Client: The target is a DUF1488 domain-containing protein from the Rhizobium/Agrobacterium group: MTVSFPNAARSYDETKQRIRFLGHDGMFEVKFFLNIEALGLDRPVRDLSEADYLKAFDAMRAKILKVAERLYKSRGGNAVNLESSDF

My starting binder is an antibody Fv: VH: QVHLQQSGAELLRPGTSVKMSCKASGYLGEFGSFGWTKQRPGHGLEWIGDIIPALDAVNYNEKFKGKATLTADKSSSTAYMQFSSLTSEDSAIYYCARSDSTIDKFIGFAYWGQGTSVTVSS VL: DIILTQDELSNPVTSGESVSISCRSSKSIKKYRGKTYFNWFLQRPGQSPQLLIYLVSNRFSGVSDRFSGSGSGTDFTLEISRVKAEDVGVYYCQQDGKSPLTFGGGTKLEIK

Where does it sit?

Consultant: On the target's loop from Gly40 to Leu48 and the neighbouring helices. Hydrophobic Leu41, Ala56, Ala59 and Met60 lie beside charged Glu37, Asp42, Arg43 and Arg46. Numbering is sequential along each chain, and binder residues are marked VH or VL. All structures and effects here come from a prediction model, so real binding may differ.

Client: VH Phe106 in CDR-H3 lies along target Gly40 to Pro44. VL Tyr32 in CDR-L1 touches Asp42 to Pro44, hydrogen-bonding to Asp42. Give a verdict on VH Phe106Asp + VL Tyr32Arg: tighter, looser, or the same?

Consultant: About the same, as predicted. The pose shifts, and VL Arg32 gains backbone hydrogen bonds and a salt bridge to target Asp47. But VH Asp106 sits near like-charged target Asp42, and VL Arg33 loses target Glu37. Gains and losses probably cancel.

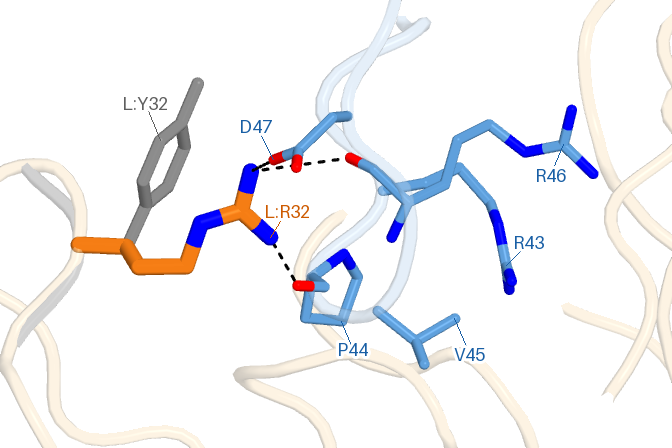
VL Tyr32Arg near target Arg43 to Asp47, old binder overlaid on the new pose; old side chains are gray, new ones orange and target residues blue. Throughout, dashed lines are the polar contacts of just the one model drawn; the description keeps to bonds found in a majority of the models.

Client: VH Ser33 in CDR-H1 has no steady contact, and VL Ser99 in CDR-L3 touches target Val45. What happens with VH Ser33Arg + VL Ser99Glu?

Consultant: Predicted binding is roughly unchanged. VL Glu99 still touches Val45, and VH Arg33 pairs with target Asp42. However, the pose shifts and VL Tyr32 loses its hydrogen bond there, so Asp42 may simply be trading partners.

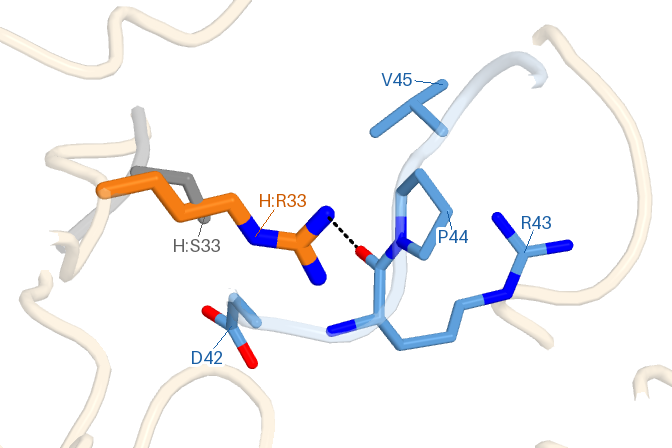
VH Ser33Arg with target Asp42 to Val45.

Client: VH Leu55 in CDR-H2 nestles against target Leu41, Lys55 and Ala56, with a backbone hydrogen bond to Lys55. With VH Leu55Lys, is binding tightened or loosened?

Consultant: Loosened, by the look of the prediction, and no reliable pose emerges. A charge probably suits this hydrophobic spot poorly.

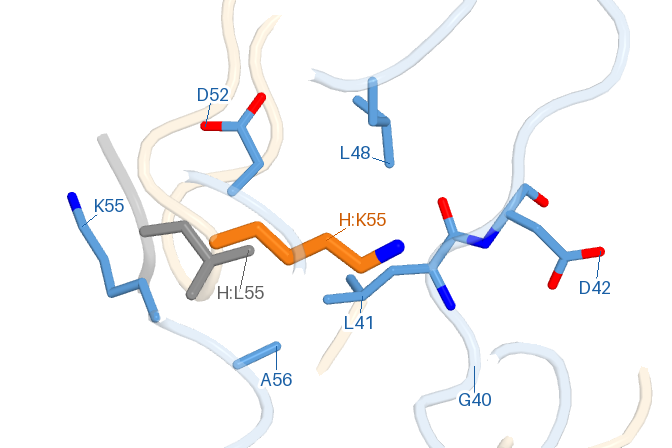
VH Leu55Lys overlaid on the earlier pose, near target Leu41, Lys55 and Ala56.

Client: Judge VH Leu55Phe + VL Ser99Asp, at those same contacts. Does binding drop?

Consultant: Yes, it is predicted to drop, leaving the pose uncertain. The ring may be too bulky, though the aspartate could also be responsible.

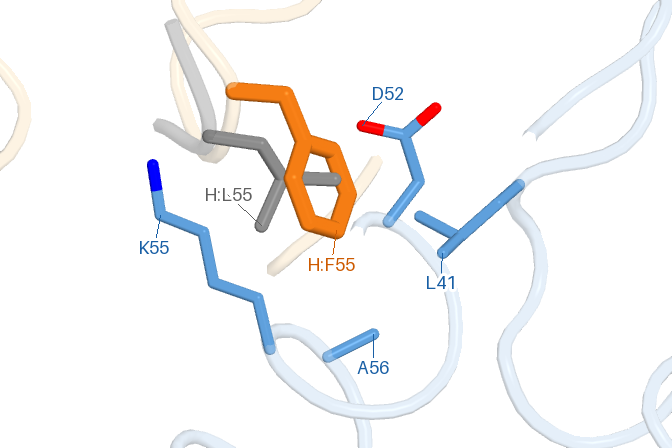
VH Leu55Phe with target Leu41, Asp52, Lys55 and Ala56.

Client: VH Lys105 in CDR-H3 rests on target Gly40. How does VH Leu55Glu + VH Lys105Glu look?

Consultant: Poor; modelled binding deteriorates and the docking is unresolved. Both acids could be repelled by target Asp52 or Asp42, but their effects can't be separated.

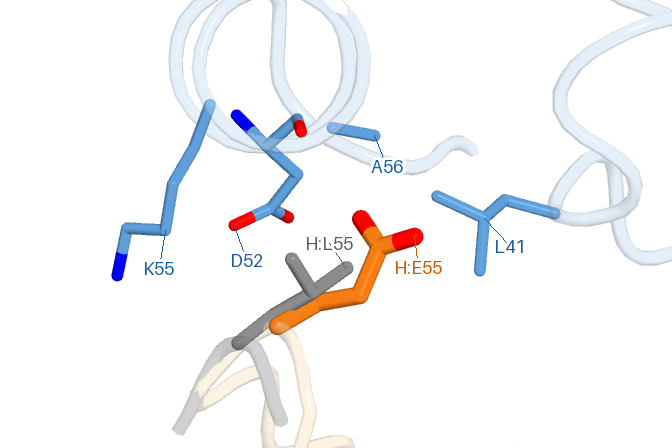
VH Leu55Glu overlaid on the earlier pose, near target Leu41, Asp52, Lys55 and Ala56.

Client: VH Ile103 in CDR-H3 makes no lasting contact. Does VH Ile103Pro strengthen binding?

Consultant: Yes, in the prediction, and this mutant becomes the running best. The proline only grazes target Glu37 and Ser84. Elsewhere, VH Phe31 gains target Leu39 and a backbone hydrogen bond to Arg43, which VH Ile52 also reaches, while VL Ser99 leaves target Val45. Proline may stiffen the loop in a useful shape.

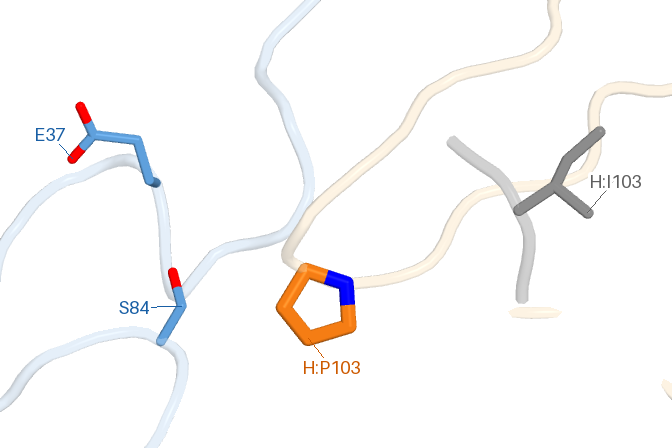
VH Ile103Pro with target Glu37 and Ser84, old binder overlaid on the new pose.

Client: In CDR-H2 of that design, VH Asp50 forms a salt bridge with target Arg46, and VH Asn59 leans on the same arginine. Your verdict on VH Asp50Tyr + VH Asn59Asp?

Consultant: Looser, as modelled. The tyrosine touches target Val45 and hydrogen-bonds to Arg43, but the new aspartate finds no partner. Losing the hold on Arg46 is the likely cost.

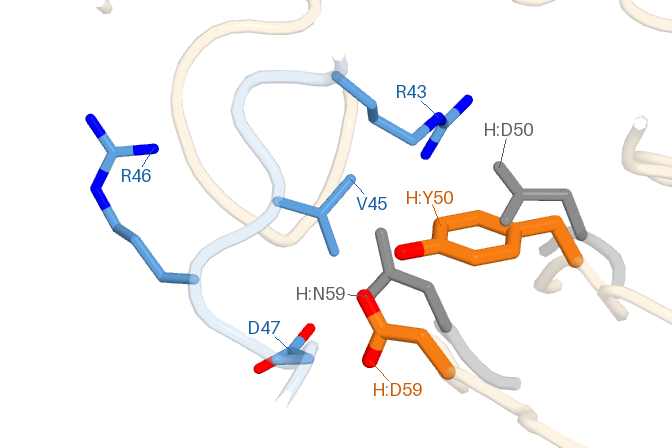
VH Asp50Tyr + VH Asn59Asp with target Arg43, Val45, Arg46 and Asp47.

Client: VH Glu30 in CDR-H1 just brushes target Ala59 and Met60, while VH Asp100 in CDR-H3 has no steady contact. What happens with VH Glu30Leu + VH Asp100Tyr?

Consultant: Predicted binding improves, and both carry into the running best. The leucine settles onto Ala59 and Met60, and VH Ser33 gains a hydrogen bond to target Arg43. Covering that hydrophobic patch plausibly helps, though the tyrosine, still without stable contact, may contribute indirectly.

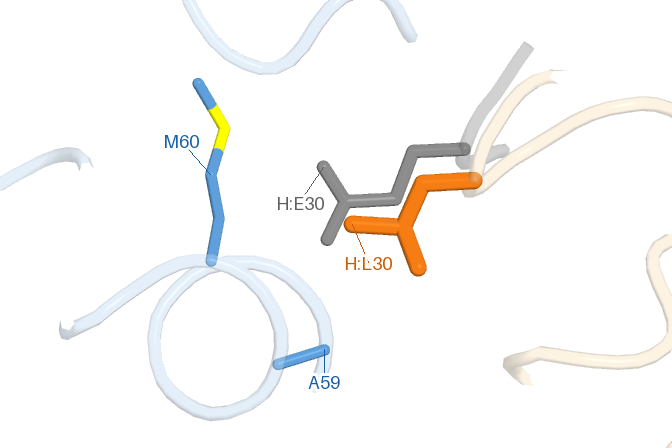
VH Glu30Leu with target Ala59 and Met60.

Client: VH Leu55 keeps its contacts, and VL Tyr32 covers target Asp42 to Pro44. Does VH Leu55Asn + VL Tyr32Ala tighten or loosen binding?

Consultant: It is predicted to loosen greatly, with no dependable pose. Removing nonpolar surface from both places probably explains it.

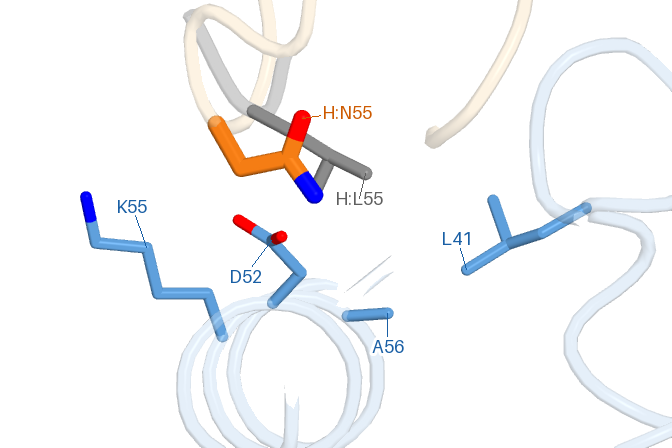
VH Leu55Asn with target Leu41, Asp52, Lys55 and Ala56.

Client: VH Asp104 in CDR-H3 has no regular partner on the target. Judge VH Asp104Arg: does binding drop?

Consultant: No, computed binding holds steady, so the running best stays. The arginine hydrogen-bonds to the backbone of target Ser85 and Phe87. That chain end may be too mobile to offer much.

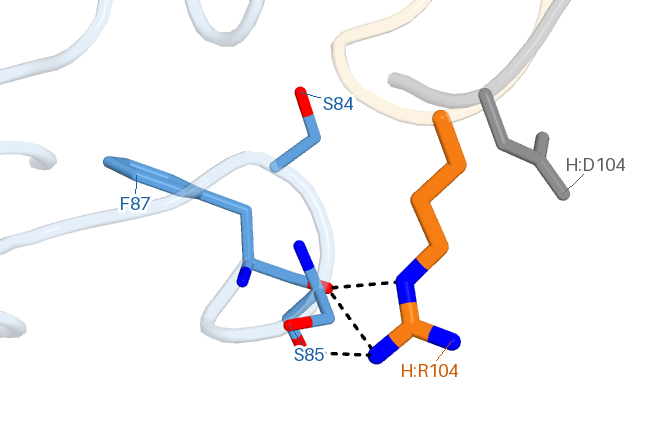
VH Asp104Arg with target Ser84, Ser85 and Phe87, old binder overlaid on the new pose.

Client: With VH Ser33 now hydrogen-bonded to target Arg43, how does VH Ser33Lys look?

Consultant: Poor; predicted binding weakens. The lysine pairs with target Asp42 but approaches positive Arg46. VL Arg33 loses its own Asp42 bridge, and VH Leu55 slips off target Leu41. As with arginine here, the new bridge seems to displace an existing interaction.

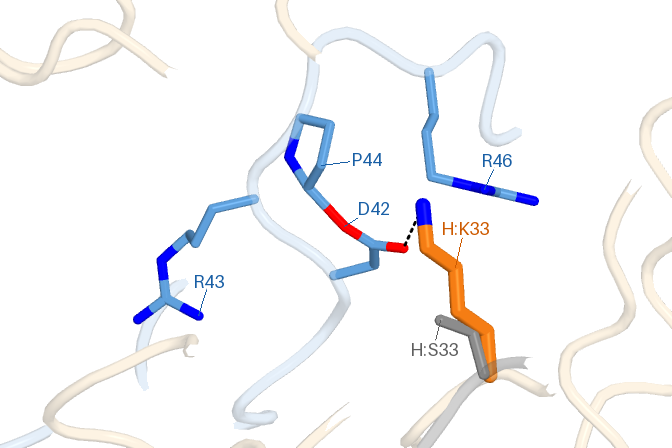
VH Ser33Lys with target Asp42, Arg43, Pro44 and Arg46.

Client: Take that serine again, and the tyrosine covering target Asp42 to Pro44. Does VH Ser33Thr + VL Tyr32Pro strengthen binding?

Consultant: No, it is expected to weaken. Neither new residue holds a contact, and VH Ile52 loses target Arg46. Either substitution could be loosening the grip on the loop.

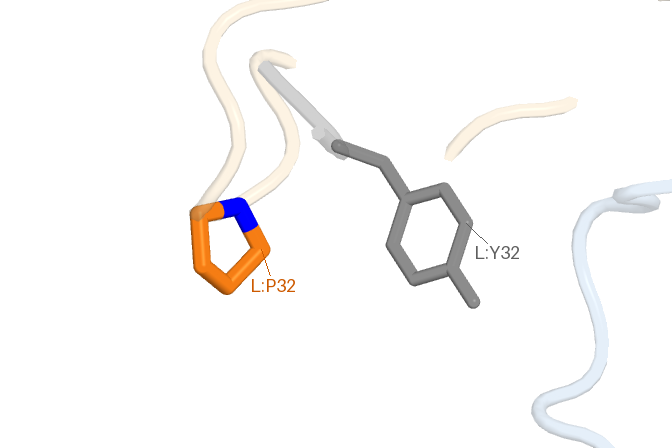
VL Tyr32Pro, old binder overlaid on the new pose, with no target residue close enough to draw.

Client: Back to VH Leu55, against target Leu41, Lys55 and Ala56. A verdict on VH Leu55His?

Consultant: Much looser in the prediction, with no trustworthy placement. Together with the other replacements, this suggests that the spot needs leucine's shape as well as its hydrophobicity.

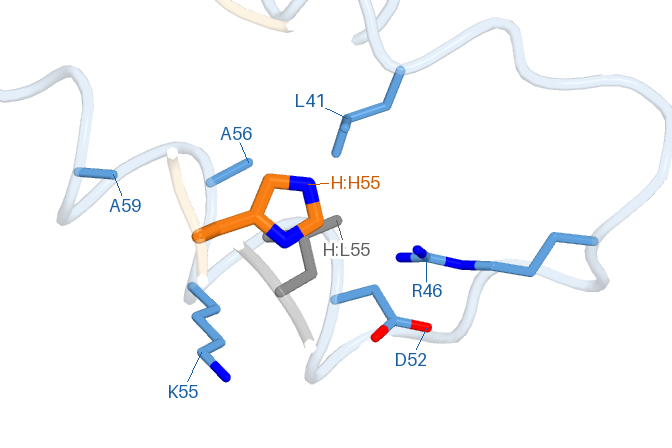
VH Leu55His with target residues including Leu41, Lys55 and Ala56.

Client: VH Gly32 in CDR-H1 skims target Arg43, and VH Phe106 now rests only on that arginine. What happens with VH Gly32Val + VH Phe106Pro?

Consultant: Modelled binding improves, giving a new running best. The valine has no steady contact, and the proline merely brushes target Asp42 and Arg43. VH Ser33 switches to target Arg46, VH Pro103 meets target Gly40, and VL Tyr37 hydrogen-bonds to the target's Asp42 backbone. Other contacts vanish, so the gain isn't clearly explained; both substitutions might restrain their loops.

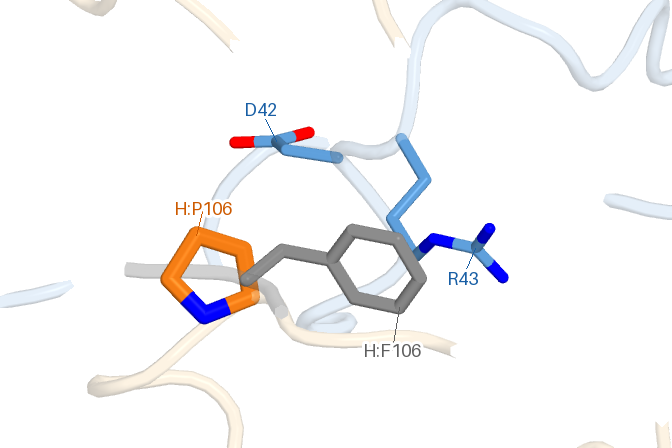
VH Phe106Pro with target Asp42 and Arg43.

Client: VH Ile52 in CDR-H2 lies against target Arg46. With VH Ile52Gly, is binding tightened or loosened?

Consultant: Sharply loosened, the prediction suggests, and the pose becomes uncertain. Glycine removes the support for the arginine's side chain and may make CDR-H2 floppier.

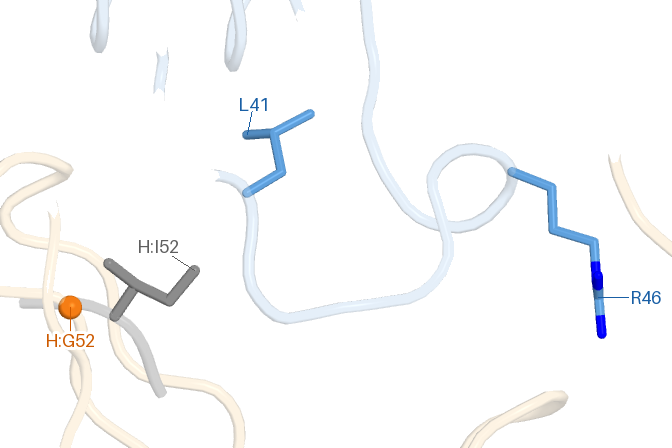
VH Ile52Gly with target Leu41 and Arg46.

Client: VH Ala57 in CDR-H2 lightly touches target Leu48 and Asp52, while VL Phe60 in CDR-L2 has no steady contact. Judge VH Ala57Val + VL Phe60Tyr: does binding drop?

Consultant: Yes, predicted binding drops. The valine presses on Asp52 and the tyrosine stays unengaged. The hydrogen bonds from VH Ser33 and VL Tyr37 disappear, perhaps because the added bulk nudges the binder.

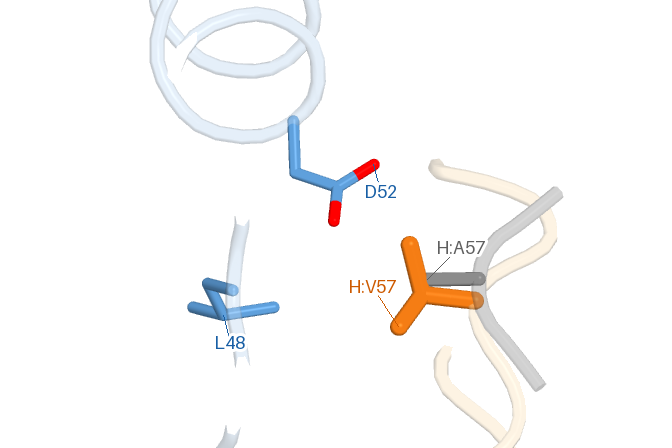
VH Ala57Val with target Leu48 and Asp52.

Client: Which design is best overall?

Consultant: The one carrying VH Glu30Leu + Gly32Val + Asp100Tyr + Ile103Pro + Phe106Pro, with VL unchanged. Its predicted binding is far better than the start's, though confidence in the interface is only moderate.

Its sequences are: VH: QVHLQQSGAELLRPGTSVKMSCKASGYLGLFVSFGWTKQRPGHGLEWIGDIIPALDAVNYNEKFKGKATLTADKSSSTAYMQFSSLTSEDSAIYYCARSYSTPDKPIGFAYWGQGTSVTVSS VL: DIILTQDELSNPVTSGESVSISCRSSKSIKKYRGKTYFNWFLQRPGQSPQLLIYLVSNRFSGVSDRFSGSGSGTDFTLEISRVKAEDVGVYYCQQDGKSPLTFGGGTKLEIK

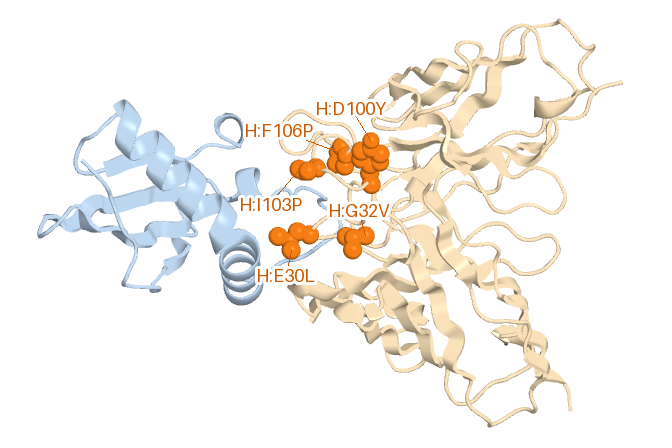
The final complex, target pale blue and binder pale orange, with changed side chains as orange spheres.

Client: So what does this target want?

Consultant: The predictions favor hydrophobic cover for target Leu41, Ala56, Ala59 and Met60, supplied by VH Leu30, Phe31 and especially Leu55. Target Arg46 suits an acid at VH 50, aliphatic support at VH 52 and a small hydroxyl at VH 33. On the VL side, Tyr32 and Tyr37 cover target Pro44, Arg33 pairs with target Glu37 and Asp42, and Asp96 pairs with target Arg43. Proline is favored at VH 103, and at VH 106 alongside VH Val32.

They argue against charged, polar or aromatic replacements for VH Leu55, stripping VH Ile52, and probably removing the ring of VL Tyr32. Extra positive residues bring no predicted gain, even when they form new salt bridges or hydrogen bonds.